The target was a DUF5666 domain-containing protein.

Target sequence: MSLPNLDRLVATKGTKLVNDTTEVTATIAGIFVLEDTVFTSIKVSGTDAKSTYITTPATAIKAGALITGQGVLFSGVKLTSGSVNLILG

Starting minibinder: SSPSFRLMFRVAEQLDPIMAEIPDLGFFDENGDFSQAQVDRLHEEVVDRLDPEVAREYRRHPRLQQNLKQILGVMLEMAQRTLKEILREMAHH

The two are predicted to dock like this:
Amino acid sequence: MSLPNLDRLVATKGTKLVNDTTEVTATIAGIFVLEDTVFTSIKVSGTDAKSTYITTPATAIKAGALITGQGVLFSGVKLTSGSVNLILG
Amino acid sequence: SSPSFRLMFRVAEQLDPIMAEIPDLGFFDENGDFSQAQVDRLHEEVVDRLDPEVAREYRRHPRLQQNLKQILGVMLEMAQRTLKEILREMAHH
């Protein structure tokens, strides 16, 4: 049995820079933290789940961090401060 | 020392077109599974396709390299879910 030829099986739907406090509603596979960042929210299915994915939510997350849903996709992100690159899913 | 914001942004920016060039089916076995070795191999293929000036600076930052491998692992996990759905559909037909 041969596997199908799926040139785009590893699907990035692109990336999105977020460097302001405007909420982004999108399907998000991961969050690459570009500078020290404080999050207002990280949503799963429309509901903020920030505390599930960040141990100290009020503290800045250091640049270079990667935040993933560990098997779930985020549905939205809003920053208090900083900059991130969203890996869209 | 820490990678610059500019370096991290340029690597992230180049990732989409590079991933579009890499046939990814070869990173999965016949059951649709992959290993860390396949993540490492995908990472090398991505680095080989970065602009040379970006790749040169990238190689100086082991932490950034580790972070990119984590991103590539997430991408293979997402692809794995799609592939296993396809394989399941094929088994029913």

All structures and binding outcomes here are computed predictions, untested by experiment.

The first step, Met78→Val in the binder's fourth helix, was predicted to strengthen binding greatly. The starting design could not be placed reliably on the target, whereas the variant settled with Val78 against target Lys13 and Gly89. A compact side chain may have fitted where the longer methionine could not. This variant became the reference, the design on which substitutions were made and judged until another scored above it.

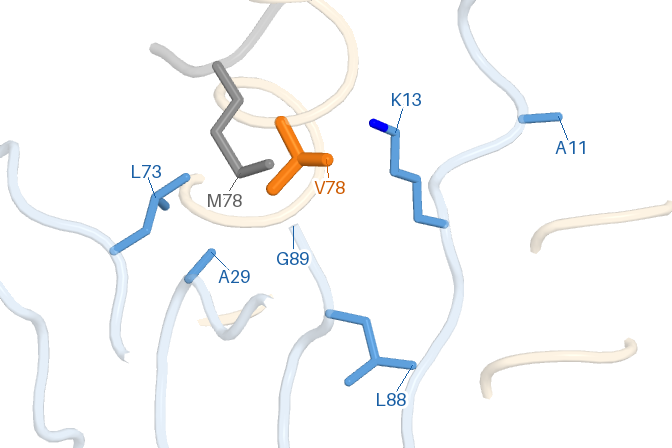
Met78→Val, with the old side chain in gray, the new one in orange and target residues, including Lys13 and Gly89, in blue. These views use one predicted model apiece and draw its polar contacts as dashes; the text goes by what most predictions agree on, which may be fewer bonds.

Phe28→Ala, in a binder loop, scored below the reference. The phenylalanine had only grazed target Leu6, but alanine kept no consistent contact, and binder Ala79 came away from target Val10. New contacts from the first helix to target Leu17 and Leu34 apparently did not compensate, so Phe28 stayed.

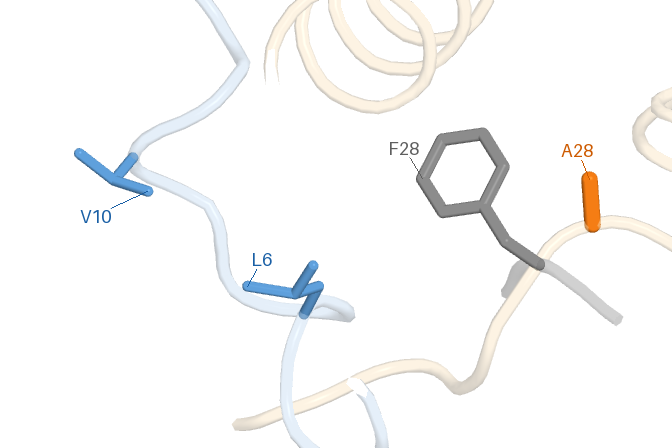
Phe28→Ala, shown with target Leu6 and Val10.

In the fourth helix, Val74→His was computed to be highly unfavorable. Valine had rested against target Ala29 and Ile87, and with histidine the binder no longer had a dependable placement. A polar ring was probably a poor match for this nonpolar patch, though there were no reliable new contacts to confirm it.

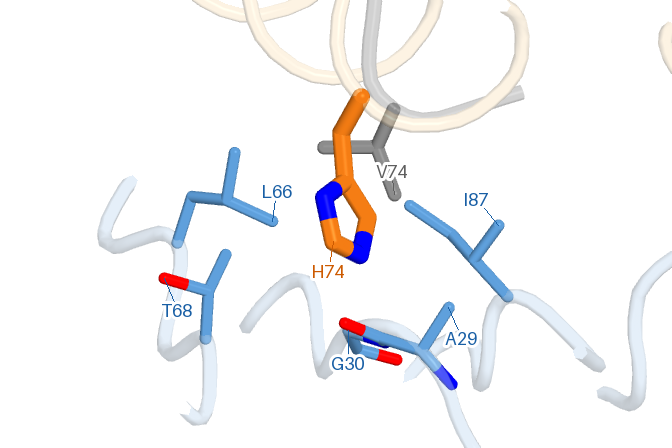
Val74→His laid onto the earlier design's pose, near target Ala29, Leu66 and Ile87.

Back in the loop, Phe28→Leu left predicted binding about the same. A backbone hydrogen bond with target Arg8 replaced the glancing contact with Leu6. Set beside the alanine result, this suggested that the position benefited from a sizeable hydrophobic side chain, which did not have to be aromatic. The reference kept its phenylalanine.

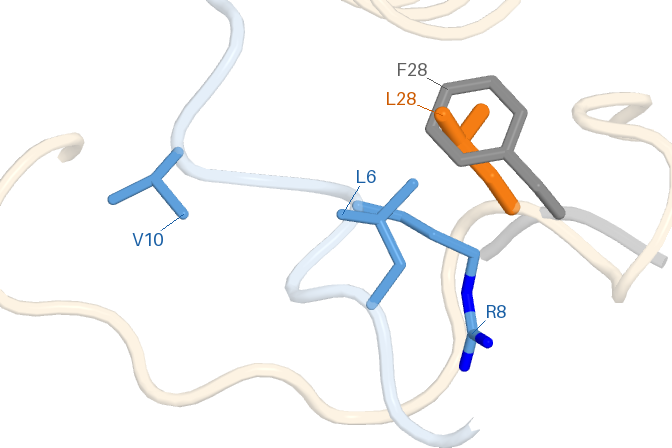
Phe28→Leu, with target Leu6, Arg8 and Val10.

Ala79→Thr, in the fourth helix, scored level with the reference. Threonine preserved alanine's contact with target Val10 and also reached Ala11, while binder Phe9 lost touch with target Leu17. There seemed to be room for a slightly larger residue but no net reward, and the substitution was not carried forward.

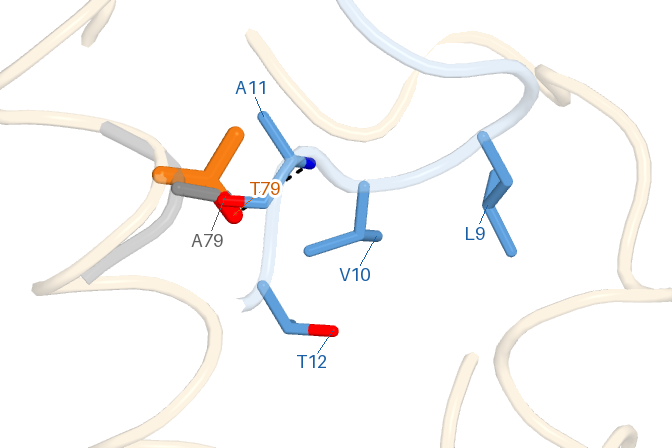
Ala79→Thr beside the target stretch from Leu9 to Thr12.

The loop substitution Asp24→Leu was computed to be favorable. Aspartate had sat against target Asp7, putting two negative charges close together. Leucine lay against target Ala11 instead, its neighbor Leu25 picked up target Leu6, and binder Leu83 moved from target Leu6 to Val10. Relief of charge repulsion was a plausible cause, perhaps helped by the rearranged nonpolar contacts. The design carrying Val78 and Leu24 became the reference.

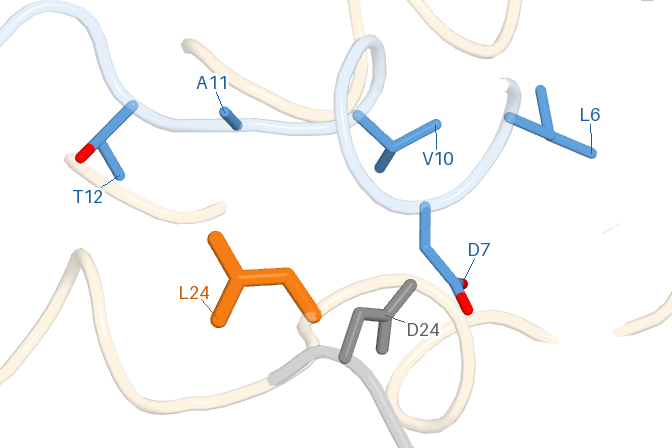
Asp24→Leu, with target residues including Leu6, Asp7 and Ala11.

Asp16→Leu, in the first helix, was predicted to weaken binding severely. The aspartate had nestled against target Gly14 and Thr15, hydrogen-bonding to both the backbone and the side chain of Thr15. Leucine's side chain can form neither bond, and it merely brushed target Thr12. The binder shifted, gaining a salt bridge from its Glu89 to target Arg8 but pulling its Phe28 and Ala79 off target Val10. Asp16 therefore looked like a polar anchor that held the binder in register, and it was retained.

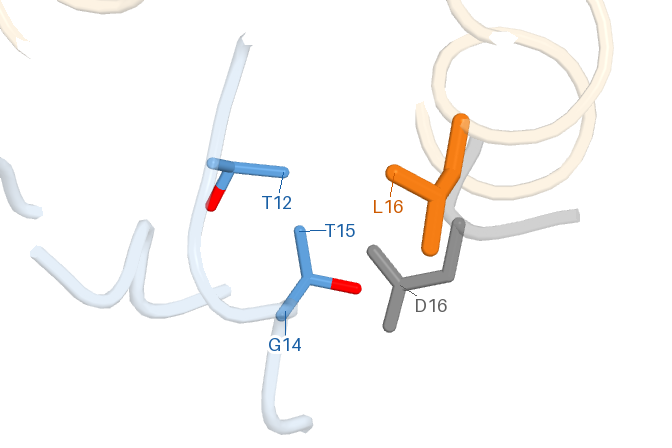
Asp16→Leu, shown with target Thr12, Gly14 and Thr15.

Near the start of the same helix, Phe5→Thr scored above the reference. Phenylalanine had leaned on target Leu34, Glu35 and Ser83, whereas threonine only skimmed the first two. One helical turn along, however, binder Phe9 gained contacts with Leu34 and Glu35. The smaller residue may have let that neighboring ring settle onto the target. Thr5 joined Leu24 and Val78 in the new reference.

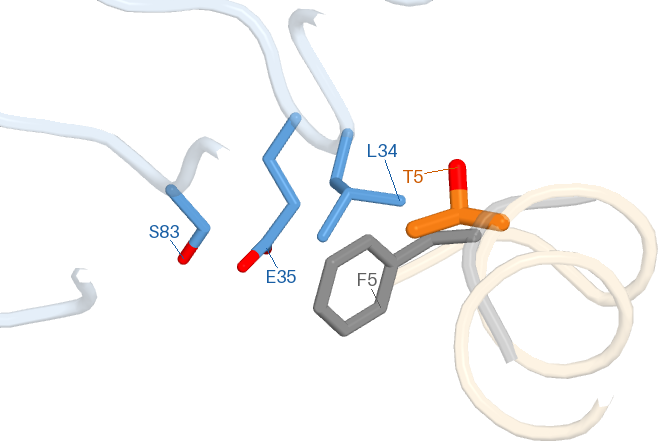
Phe5→Thr next to target Leu34, Glu35 and Ser83.

The next step, Ile71→Tyr in the fourth helix, was computed to be unfavorable. Tyrosine kept isoleucine's contacts with target Phe32 and Ile87 and added a hydrogen bond to Asn85, while binder Asn67 gained one to the backbone of target Gly64. These added contacts did not explain the decline. The large, polar-tipped ring may simply have suited the hydrophobic surface less well than isoleucine, which stayed.

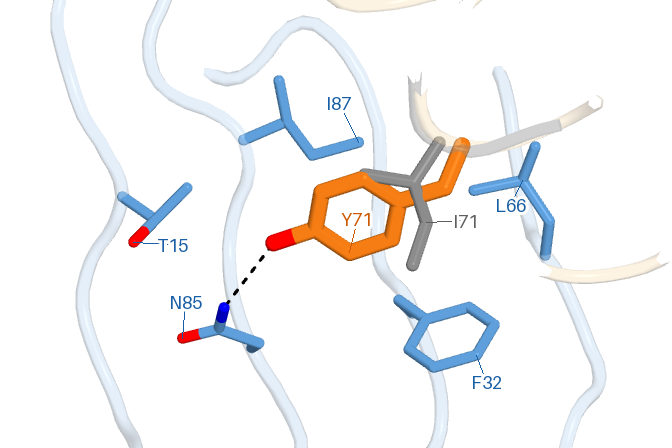
Ile71→Tyr among target residues including Phe32, Asn85 and Ile87.

One turn earlier in that helix, Asn67→Leu made no appreciable difference to predicted binding. Both residues met target Phe32, and leucine also reached Gly64. Binder Ile71 and Met75 gained contacts with target Leu66 and Ile87, respectively, yet the extra hydrophobic packing brought no evident benefit, and Asn67 remained.

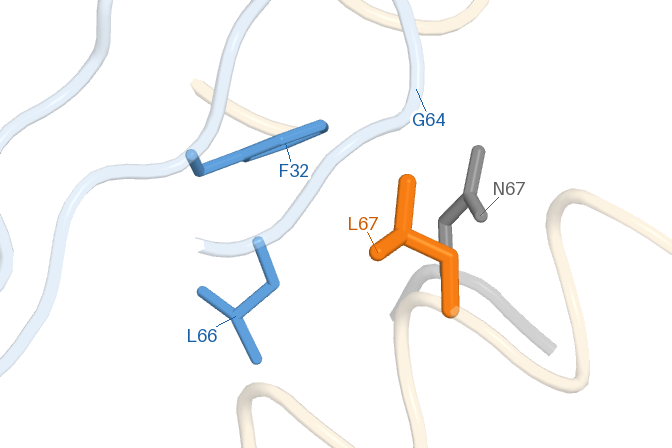
Asn67→Leu, with target Phe32, Gly64 and Leu66.

With Met8→Val in the first helix, the design scored below the reference. Valine still touched target Phe32 and Leu34 and added Ala63 and Gly64, but its surroundings rearranged. Despite some gains elsewhere, binder Phe9 lost target Leu17 and Glu35, and binder Asn67 lost target Phe32. The long, flexible methionine may have supported its neighbors better than valine, whose branched shape is also less suited to helices. Met8 was kept.

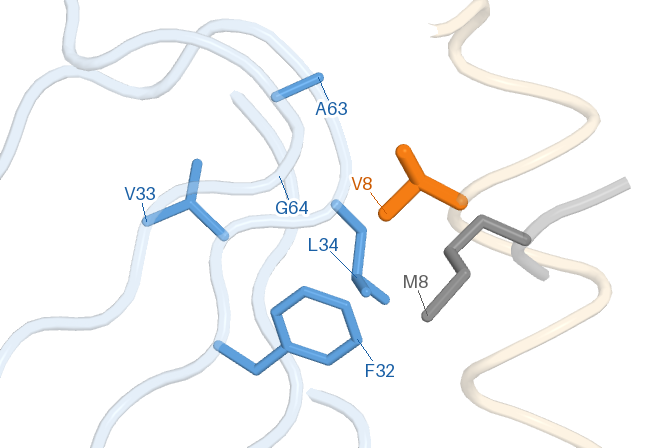
Met8→Val near target Phe32, Leu34, Ala63 and Gly64.

Toward the end of the fourth helix, Ile86→Ala was computed to be roughly neutral. Isoleucine's packing against target Leu6 and Leu9 dwindled to a light touch, and binder Ala79 lost target Val10. Meanwhile binder Thr82 gained a hydrogen bond to the backbone of target Leu9, and binder Leu83 reached target Leu6, which may have offset the losses. The reference was unchanged.

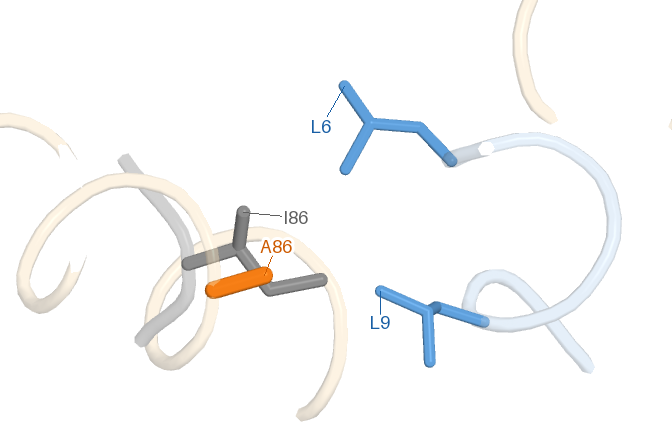
Ile86→Ala opposite target Leu6 and Leu9.

Leu25→Met, in the loop, scored about even with the reference and was not adopted. Methionine held leucine's contacts with target Leu6 and Asp7 and extended to Val10. The two similarly sized hydrophobic side chains appeared interchangeable here.

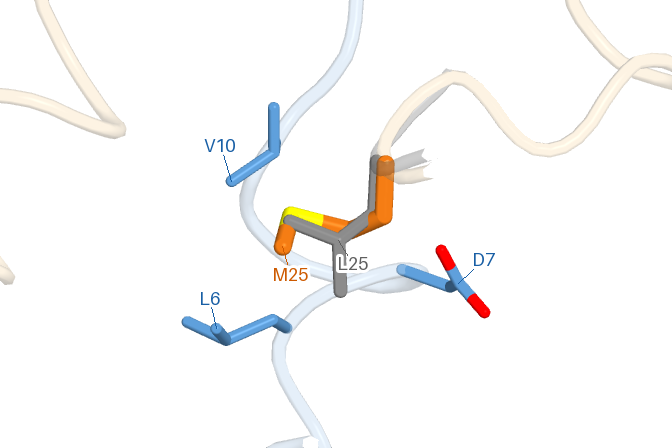
Leu25→Met, shown with target Leu6, Asp7 and Val10.

Predicted binding held steady with Val74→Trp in the fourth helix. Tryptophan kept valine's contact with target Ile87 and traded Ala29 for Gly30, Leu66 and Thr68. The first helix gained some contacts, while binder Asn67 left target Phe32. Since so large a ring was accommodated, histidine's earlier result more likely reflected polarity than bulk. Valine stayed in the reference.

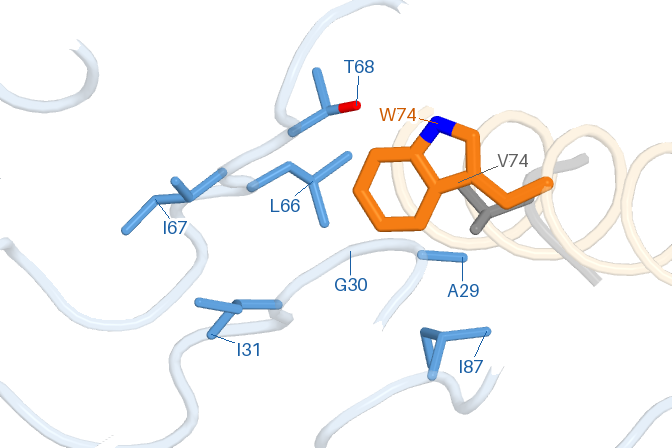
Val74→Trp, with target residues including Ala29, Gly30, Leu66, Thr68 and Ile87.

Farther along that helix, Thr82→Ile was computed to be neither favorable nor unfavorable. Threonine had rested on target Leu9, while isoleucine made only faint contact with Leu9, Val10, Ala11 and Lys13, and binder Ala79 lost target Val10. The more hydrophobic residue apparently found no snug fit, and it was set aside.

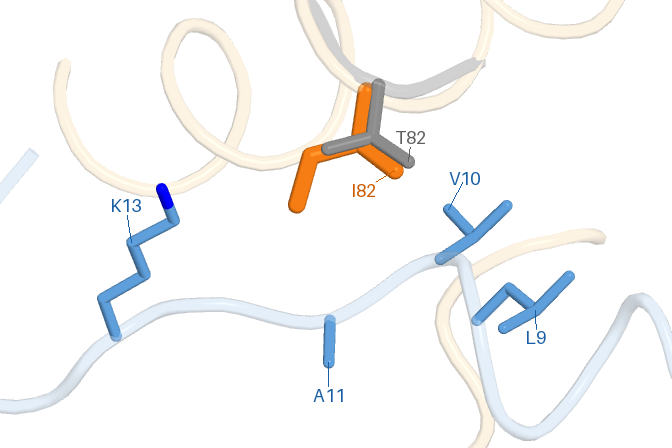
Thr82→Ile beside target Leu9, Val10, Ala11 and Lys13.

In the loop, Leu24→Lys scored on a par with the reference. Lysine lay along target Val10 and Thr12 rather than Ala11, and binder Met75 lost its own contact with Thr12. That a positive residue served as well as leucine suggested the earlier gain had come mainly from removing the negative charge near target Asp7. Leu24 was retained.

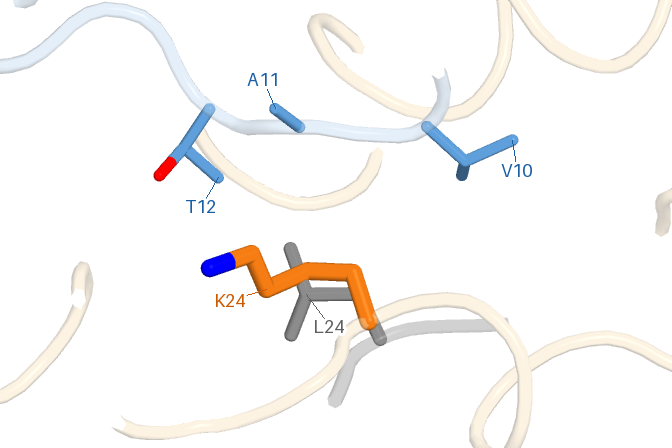
Leu24→Lys, with target Val10, Ala11 and Thr12.

Phe28→Gln, also in the loop, was predicted to weaken binding sharply and was dropped. In this reference the phenylalanine sat against target Val10, whereas glutamine found no lasting partner. Binder Ala79 also lost Val10, and binder Ile86 lost target Leu6. Although alanine and leucine had been tried on an earlier reference, all three results fitted the idea that hydrophobic bulk here helped seat both the loop and the fourth helix.

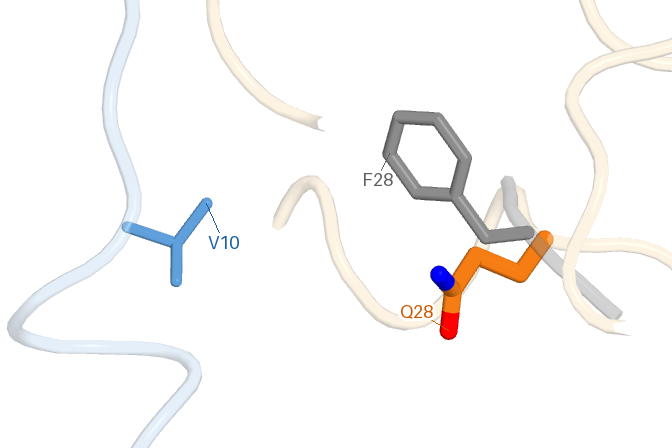
Phe28→Gln, shown with target Val10.

The nearby loop substitution Leu25→Ala had little effect on predicted binding and was not taken up. Alanine kept the contact with target Leu6 and exchanged Asp7 for Val10, while binder Met90 gained target Leu3. Together with the methionine result, this implied that side-chain size mattered little at position 25.

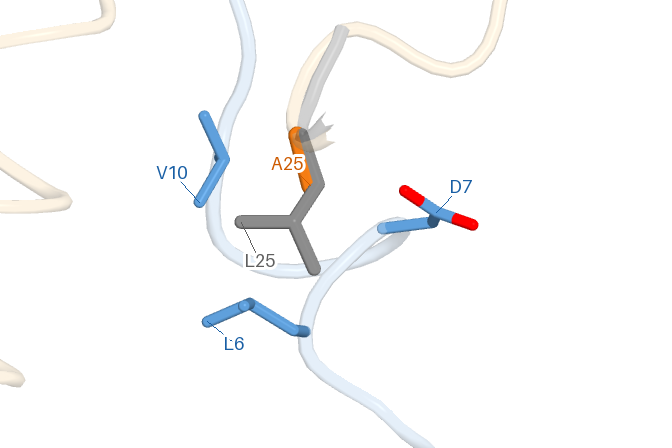
Leu25→Ala near target Leu6, Asp7 and Val10.

The best design overall combined Met78→Val, Asp24→Leu and Phe5→Thr. It scored far above the starting design, and its interface was predicted with confidence.

Final minibinder: SSPSTRLMFRVAEQLDPIMAEIPLLGFFDENGDFSQAQVDRLHEEVVDRLDPEVAREYRRHPRLQQNLKQILGVMLEVAQRTLKEILREMAHH

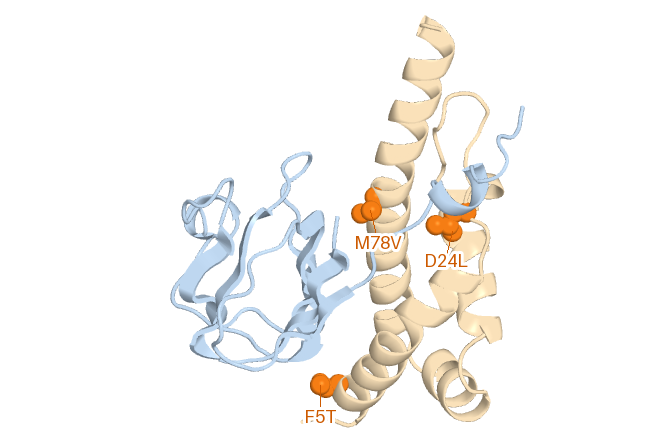
The whole final complex, with the target in pale blue, the binder in pale orange and the side chains that differ from the start as orange spheres.

For this target, the predictions favored a largely hydrophobic interface with a well-placed polar anchor. On the binder's fourth helix, that meant compact valine rather than methionine at 78 against target Lys13 and Gly89, isoleucine rather than tyrosine at 71 against target Phe32 and Ile87, and a hydrophobic residue, small or large, at 74. On the first helix, they favored Asp16 hydrogen-bonded to target Thr15, Met8 across target Phe32 and Leu34, and the smaller threonine at 5, which seemed to leave room for binder Phe9.

In the binder's loop, they favored a bulky hydrophobic residue at 28, near target Leu6 and Val10, and leucine or lysine at 24. Positions 25, 67, 79, 82 and 86 tolerated the alternatives tried. The choices to avoid were aspartate at 24 beside target Asp7, histidine at 74, valine at 8, a small or polar residue at 28, and loss of the Asp16 hydrogen bonds. Extra contacts alone were no guarantee of stronger predicted binding.